Substitutions in an antibody Fv designed against a bacterial ABM domain-containing protein

The target was a bacterial ABM domain-containing protein: MSNPLNEVAYCVEYFYAKPGFRDQLVQSLLKLVEPTRAEPGCLQYDLLQDQKDENLIILLVKFKNIELMNKHEHQAFVKAFAENEMKKYCEKLIWNDALGISK

The starting Fv, numbered sequentially along each chain, was: VH: EVKLVESGGGLVKPGGSLKLSCAASGFNLEYFYISWVRQTADKRLEWVASIWGEDDPLYSGSVKGRFTISRDIARNILYLQMSSLRSEDTAMYYCARKETKYSGLEHWGQGTLVTVSS VL: DVVVTQTPLSLPVSLGDQASISCRSSEVDPFLEDNELLEWYLQKPGQSPKLLIYKMSKRNPGVPDRFSGSGSGTDFTLKISRVEAEDLGVYYCFDSSHDPPKFGGGTKLEIK

Predicted structure:
Amino acid sequence: MSNPLNEVAYCVEYFYAKPGFRDQLVQSLLKLVEPTRAEPGCLQYDLLQDQKDENLIILLVKFKNIELMNKHEHQAFVKAFAENEMKKYCEKLIWNDALGISK
Amino acid sequence: EVKLVESGGGLVKPGGSLKLSCAASGFNLEYFYISWVRQTADKRLEWVASIWGEDDPLYSGSVKGRFTISRDIARNILYLQMSSLRSEDTAMYYCARKETKYSGLEHWGQGTLVTVSS
Amino acid sequence: DVVVTQTPLSLPVSLGDQASISCRSSEVDPFLEDNELLEWYLQKPGQSPKLLIYKMSKRNPGVPDRFSGSGSGTDFTLKISRVEAEDLGVYYCFDSSHDPPKFGGGTKLEIK
């Protein structure tokens, strides 16, 4: 099949905040944005809020390839969020790894 | 063209030691979740150990303290050092890789057989 | 540790039959809920296991659409709409949502 090292890696992540913890979740996720965008493999890292459910926070993630996205997920600041703030403020995480179809 | 090739299996007596290798090609071993999974004669599958990046390795309770998973990044080889072997460690040992942390084990080697017998 | 129970242990079929295999996990990760990392594998004689389904219901690339996975809570199902000869072998579910992750005991799909 295709060589995954030559394919852009996409992920869409849906963070559902625990009741009353939306602001804390957003603040914690915002701290990830600039360090992630500074990573050489990062092509997109945008934090969004659902238009109707303010407790649903969305991350749009794009990296040059799967190896660089996997390396990002292993960074200490990402692991610290996942092990601490995410468990404290987030009720549920849904994510989709994706391939690009359009140019 | 991800490929995983296990080797180092064989016959060993209880209490003995054996080191398995998994040669990886088509990807950089450092940046992927790699696991050892074993299959006993009754066809049961058991997760044995996993390693991811610079994290401490994880081990099943049945092998913790006796087995050590490690990597040679320069050679792109995964290892399983087994010691204090028991008859219940007899199995076909596979290495297997996830595409992402949250995917399944998309790639498996052919396995290497370990027989622990007196 | 999570306990993963797979039934039946043996499933005799005729080619063209529907087949259904059940997997039950003793715990669910409340954080994952409907996103349990529940996987299905097929192992044919003399081969390594092959991934069929991940994240409960997503087909691995190249897996025919006659395979479908579903579930919620602690109960998960793999269905094969029309069994073909190439589908014969041993099926395993794998719950990788927990530490340690656990395989089910296996279900042998075989000809009556």

All structures and effects described here came from computation, and none was measured by experiment.

The first variant combined heavy-chain G26D and Y31R, both in CDR-H1. Relative to the starting design, it was predicted to bind worse. Heavy-chain Gly26 had only grazed target Leu5, whereas heavy-chain Tyr31 had lain against target Glu67 and Lys71 and made a backbone hydrogen bond to Asn70. The variant could not be placed reliably, so it is only an inference that an arginine near target Lys71 was a poor replacement for the ring.

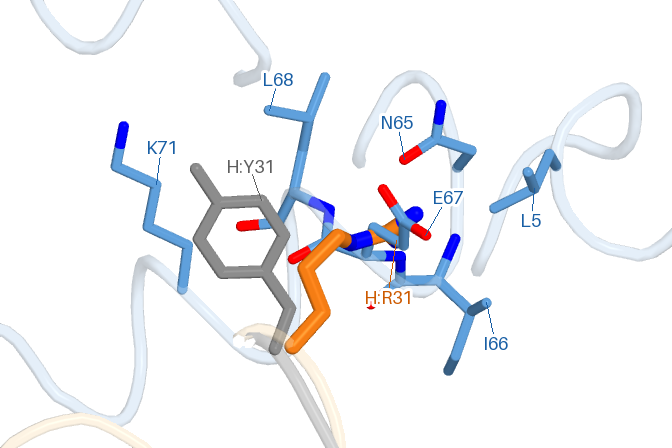
Heavy-chain Y31R laid onto the earlier design's pose, with the old side chain gray, the new one orange, and target residues including Ile66, Glu67 and Lys71 blue. Throughout, dashed lines are the polar contacts of just the one model drawn; the discussion ignores those that don't recur across predictions.

Carrying heavy-chain W52F in CDR-H2 and light-chain F31W in CDR-L1, the binder formed a weaker predicted interaction than the running best, still the starting design. Heavy-chain Trp52 had contacted target Asn70 and His74, with a hydrogen bond to the latter, and light-chain Phe31 had covered target Met86 and Cys90 through Leu93. No dependable pose emerged. Phenylalanine lacks the indole NH and tryptophan needs more room, so either change could have been responsible.

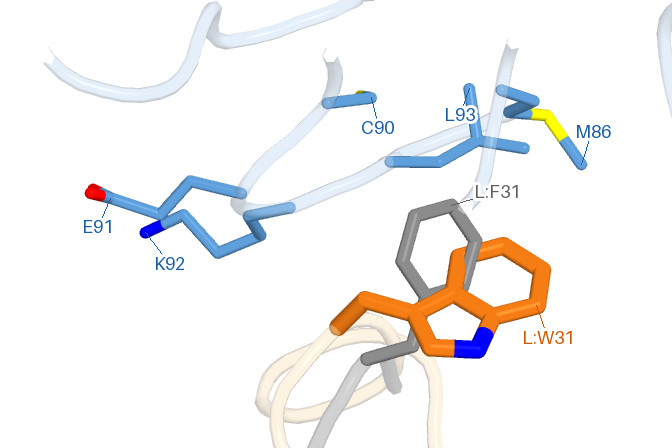
Light-chain F31W with target Met86, Cys90, Glu91, Lys92 and Leu93.

Modelling placed light-chain F31N with E33D below the running best. Light-chain Glu33 had scarcely reached target Lys92, so the likelier cause was exchanging the broad nonpolar face of light-chain Phe31 for a small amide. The new pose was too uncertain to confirm this.

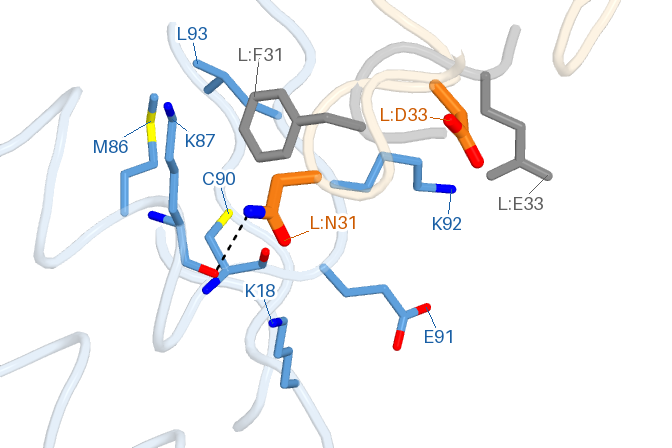
Light-chain F31N and E33D with target residues including Met86, Cys90, Lys92 and Leu93.

When the binder was modified through heavy-chain N28Y and F32S in CDR-H1, its predicted affinity fell. Heavy-chain Asn28 had made a backbone hydrogen bond to target Glu67, and heavy-chain Phe32 had rested on the target helix at Ile66 and Glu67. Serine may have been too small to cover that surface, although there was no trustworthy model of the new contacts.

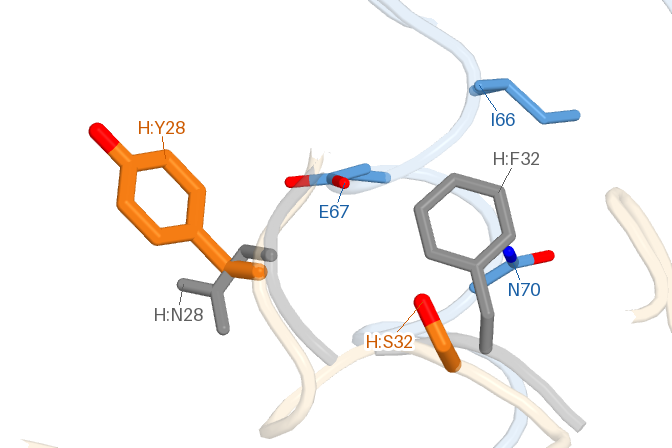
Heavy-chain F32S and N28Y with target Ile66, Glu67 and Asn70.

In the variant with heavy-chain F32Y and T100R, the binder's predicted hold on the target was far stronger. Heavy-chain Tyr32 left target Ile66 but stayed against Glu67, adding a hydrogen bond to it. In CDR-H3, Thr100 had touched target Ile66 and hydrogen-bonded to Asp97. Arg100 kept both neighbours, reached target Met69, hydrogen-bonded to Asn70 and formed salt bridges with Glu73 and Asp97. Elsewhere, heavy-chain Glu99 gained contact with target Ile66, and heavy-chain Glu54 lost a backbone hydrogen bond to target His74.

A hydroxyl and a long cationic side chain both plausibly suited this acidic surface, though their contributions were not separated. The variant became the running best.

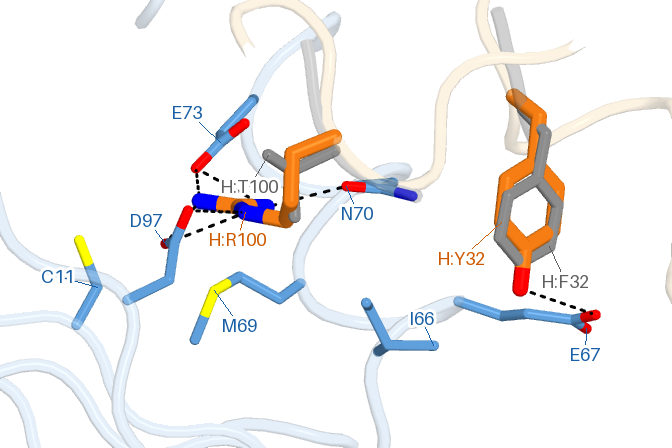
Heavy-chain T100R and F32Y with target residues including Glu67, Met69, Asn70, Glu73 and Asp97.

For heavy-chain W52G with E99M, the prediction was essentially no change in binding. Heavy-chain Trp52 had by now lain against target Glu73 and His74, while glycine only brushed His74. Heavy-chain Met99 preserved the contact with target Ile66 and the backbone hydrogen bond to Asn70. A new hydrogen bond from heavy-chain Glu54 to the target Ala76 backbone, and light-chain Phe31 reaching target Lys87, may have offset the missing ring. Neither substitution was kept.

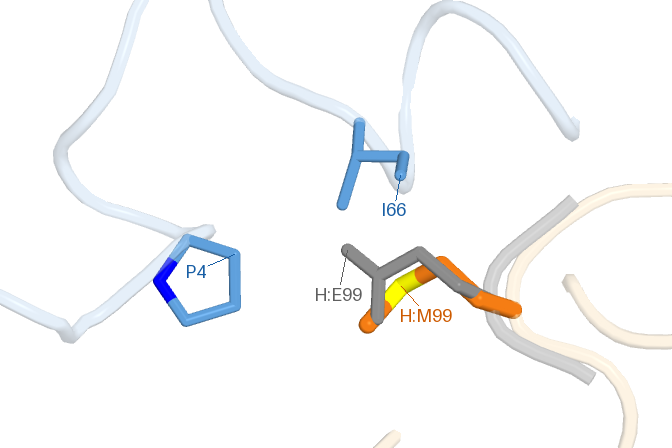
Heavy-chain E99M with target Pro4 and Ile66.

Relative to the running best, heavy-chain Y32I with light-chain L32Q was expected to bind worse. Heavy-chain Ile32 lost both the packing and the hydrogen bond to target Glu67 and merely skimmed Asn70. Light-chain Gln32 largely withdrew from target Trp95, where leucine had offered a nonpolar surface. Heavy-chain Tyr31 and Trp52 also came away from target Glu67 and Glu73, respectively, so the cost may have been spread across both chains.

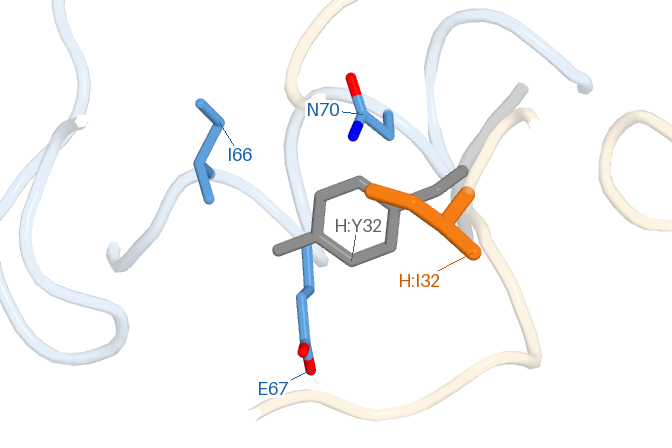
Heavy-chain Y32I with target Ile66, Glu67 and Asn70.

With heavy-chain N28Q and R100S, the binder's computed interaction was far weaker than that of the running best, and no convincing pose was found. The hydrogen bond from heavy-chain Asn28 to target Glu67 had used the backbone, which glutamine could in principle also supply. Serine, however, could not reproduce the arginine's salt bridges to target Glu73 and Asp97, making it the more probable cause.

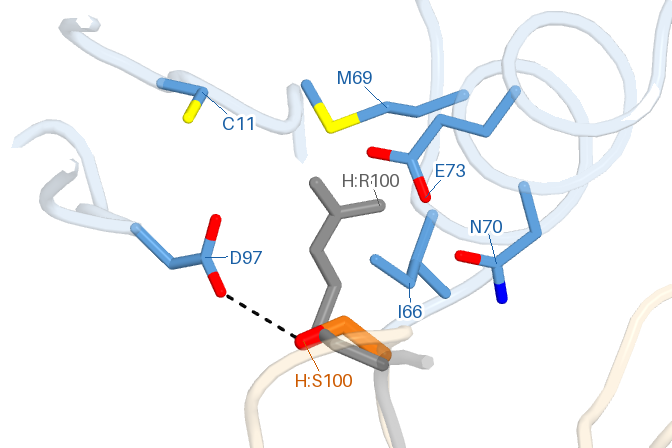
Heavy-chain R100S with target residues including Ile66, Met69, Glu73 and Asp97.

The computation put light-chain F31M with L37Y, both in CDR-L1, below the running best. Light-chain Phe31 had spanned target Met86 and Cys90 through Leu93, with a backbone-to-backbone hydrogen bond to Leu93. Methionine instead lay only against target Lys87. Light-chain Tyr37 contacted target Trp95 as leucine had, which suggested that the trouble was the flexible methionine failing to hold the loop on the target strand.

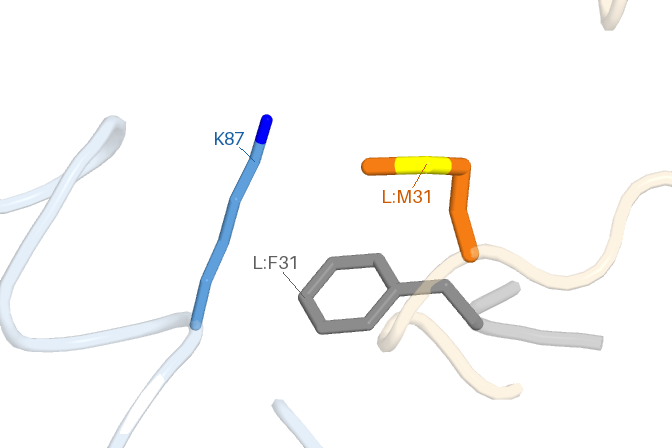
Light-chain F31M with target Lys87, the old binder laid onto the new pose.

Heavy-chain E30K and Y32L together lowered the predicted affinity sharply. Heavy-chain Glu30 had been in marginal contact with target His74, and lysine found no consistent partner. Heavy-chain Leu32, like isoleucine before it, gave up target Glu67 and only grazed Asn70. An aliphatic side chain apparently could not stand in for the tyrosine's ring and hydroxyl, although the charge reversal may also have mattered.

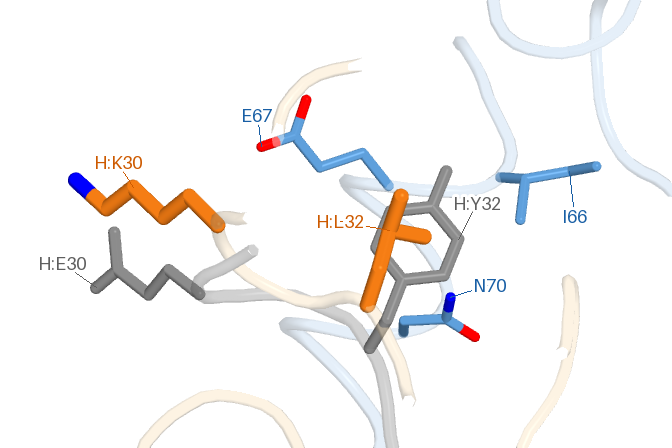
Heavy-chain Y32L and E30K with target Ile66, Glu67 and Asn70.

In the variant with heavy-chain R100N and Y102F, both in CDR-H3, the modelled hold on the target was far weaker. Its binding geometry remained unresolved. Heavy-chain Tyr102 had leaned on target Trp95, and phenylalanine retained a ring for that purpose. Asparagine lacked both the reach and the charge to bridge target Glu73 and Asp97, which again pointed toward the loss of arginine.

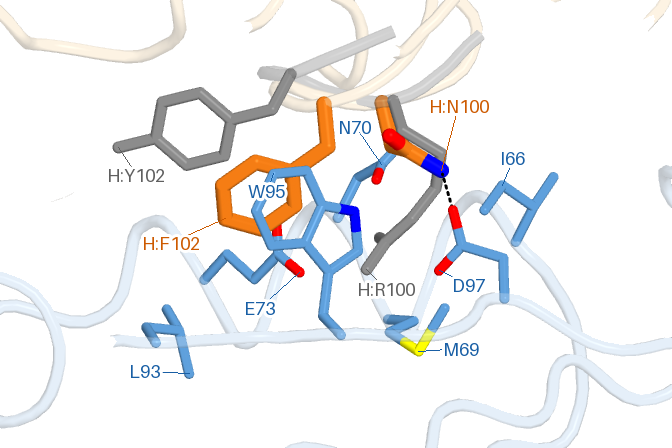
Heavy-chain R100N and Y102F with target residues including Glu73, Leu93, Trp95 and Asp97.

The prediction for heavy-chain E99W with light-chain P30D was, in short, about the same binding. Heavy-chain Trp99 kept the contact with target Ile66 and the backbone hydrogen bond to Asn70, and also reached Asp97. Light-chain Asp30, like proline, hardly met target Glu91, while light-chain Phe31 picked up target Lys87. Heavy-chain position 99 perhaps tolerated such different side chains because its hydrogen bond came from the backbone. The running best was retained.

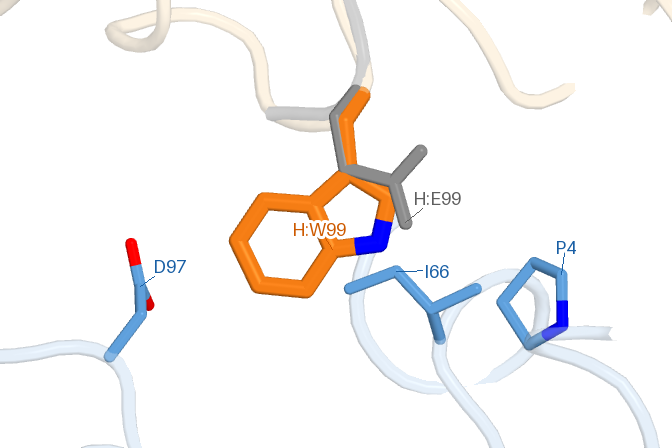
Heavy-chain E99W with target Pro4, Ile66 and Asp97.

Compared with the running best, heavy-chain Y32K with light-chain F31K was predicted to bind far worse. The pair removed the ring against target Glu67 and the ring over target Met86 and Leu93, and yielded no reliable pose. Lysine might have paired with target Glu67, but in the light chain it would have brought a positive charge to a partly nonpolar patch beside target Lys92.

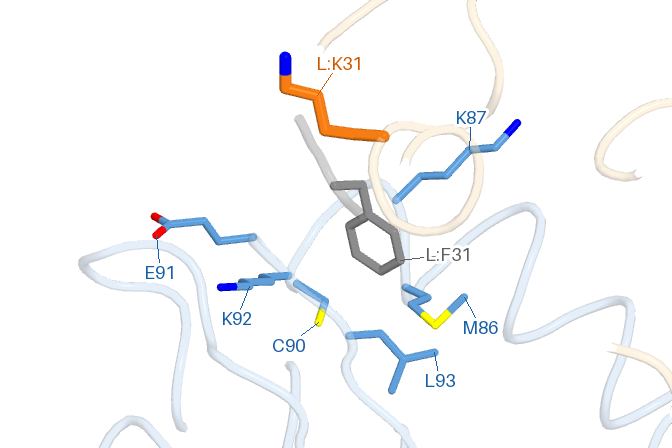
Light-chain F31K with target residues including Met86, Lys87, Lys92 and Leu93.

Carrying heavy-chain R100W and light-chain F31W, the binder made a far weaker predicted interaction than the running best. Heavy-chain Trp100 still contacted target Ile66, Met69 and Asp97 and added Ala9, but the salt bridges and the hydrogen bond to Asn70 were gone. Light-chain Trp31 sat on target Met86, Lys87 and Cys90, losing the strand and its hydrogen bond at Leu93. A new salt bridge between heavy-chain Lys101 and target Glu73 apparently did not compensate.

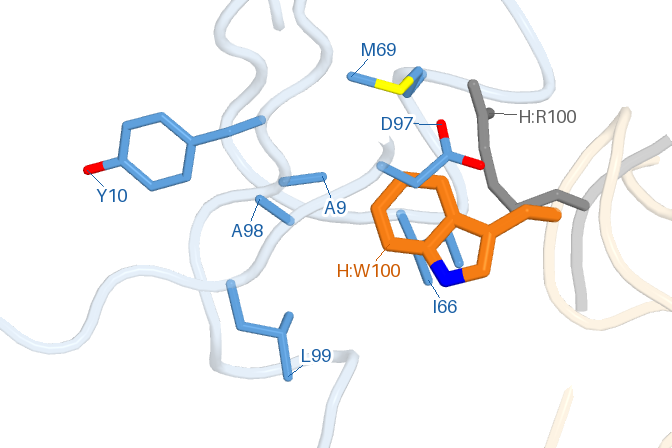
Heavy-chain R100W with target residues including Ala9, Ile66, Met69 and Asp97.

Modelling placed heavy-chain D55G with light-chain F31L above the running best. In CDR-H2, Asp55 had by this stage only brushed target Lys79, as did glycine. Light-chain Leu31 let go of target Glu91 but kept Met86, Cys90, Lys92 and Leu93, including the backbone hydrogen bond. Light-chain Asn35 lost contact with target Trp95. These contacts did not explain the gain, though compact, nonpolar leucine may have fitted more comfortably. Both substitutions were carried forward.

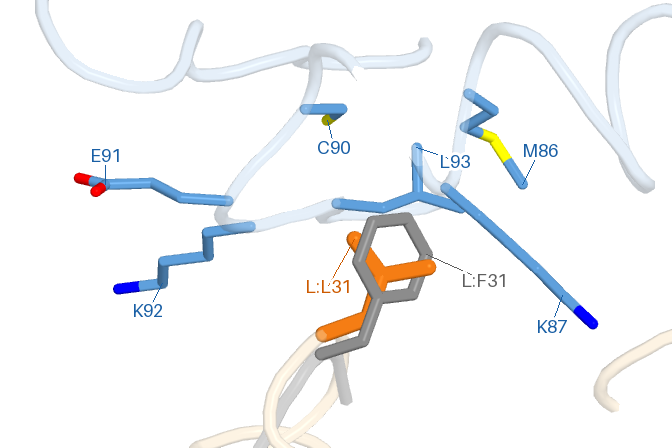
Light-chain F31L with target residues including Met86, Cys90, Lys92 and Leu93.

When light-chain N35Q and E36R were introduced in CDR-L1, the predicted affinity rose. Light-chain Asn35 had only just reached target Ile94. Glutamine, longer by a methylene, lay against target Ile94 and Trp95 and hydrogen-bonded to the Trp95 backbone and to Asn96. Light-chain Leu32 also gained contact with target Leu93. Neither glutamate nor arginine at light-chain position 36 engaged the target steadily, so glutamine was the likelier contributor, though a charge effect remained possible. Both substitutions were kept.

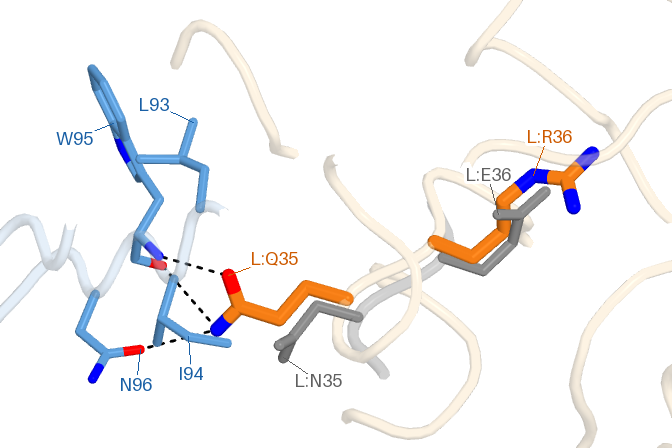
Light-chain N35Q and E36R with target Leu93, Ile94, Trp95 and Asn96.

That variant was the best overall, with a confidently modelled interface and far better predicted binding than the start. It carried heavy-chain F32Y, D55G and T100R and light-chain F31L, N35Q and E36R: VH: EVKLVESGGGLVKPGGSLKLSCAASGFNLEYYYISWVRQTADKRLEWVASIWGEGDPLYSGSVKGRFTISRDIARNILYLQMSSLRSEDTAMYYCARKERKYSGLEHWGQGTLVTVSS VL: DVVVTQTPLSLPVSLGDQASISCRSSEVDPLLEDQRLLEWYLQKPGQSPKLLIYKMSKRNPGVPDRFSGSGSGTDFTLKISRVEAEDLGVYYCFDSSHDPPKFGGGTKLEIK

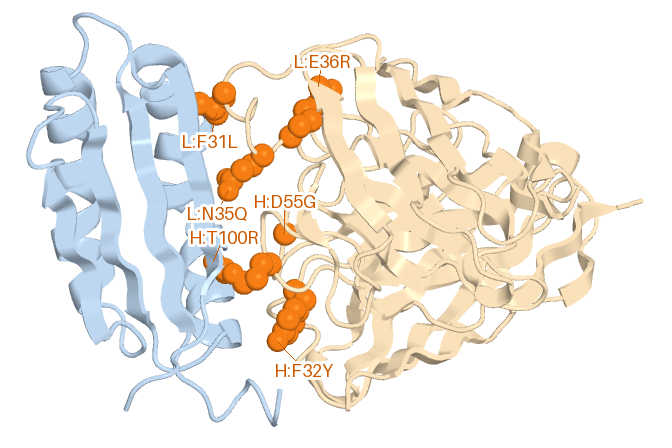
The whole final complex, with the target pale blue, the binder pale orange and the side chains that differ from the start as orange spheres.

The predictions favored a binder that gripped both the target's helical face from Ile66 to His74 and its strand from Lys92 to Asp97. Because substitutions came in pairs, preferences at single positions were inferred. In the heavy chain, the favored residues were arginine at position 100, long and positive enough to bridge target Glu73 and Asp97, and tyrosine at position 32, offering target Glu67 a ring and a hydrogen bond. Heavy-chain Tyr31 and Trp52 added aromatic packing on the helix, as Tyr102 did on the strand.

In the light chain, the predictions favored a medium-sized nonpolar residue at position 31 that preserved the backbone pairing with target Leu93, with leucine ahead of phenylalanine. At position 35 they favored an amide long enough to reach target Trp95 and Asn96. Light-chain Asp34 supported this side through a salt bridge with target Lys92, and light-chain Lys55 through a hydrogen bond to the target Trp95 backbone.

The predictions disfavored variants with serine, asparagine or tryptophan at heavy-chain position 100, with serine, isoleucine, leucine or lysine at heavy-chain position 32, or with asparagine, lysine, methionine or tryptophan at light-chain position 31. Heavy-chain position 99 appeared much more tolerant.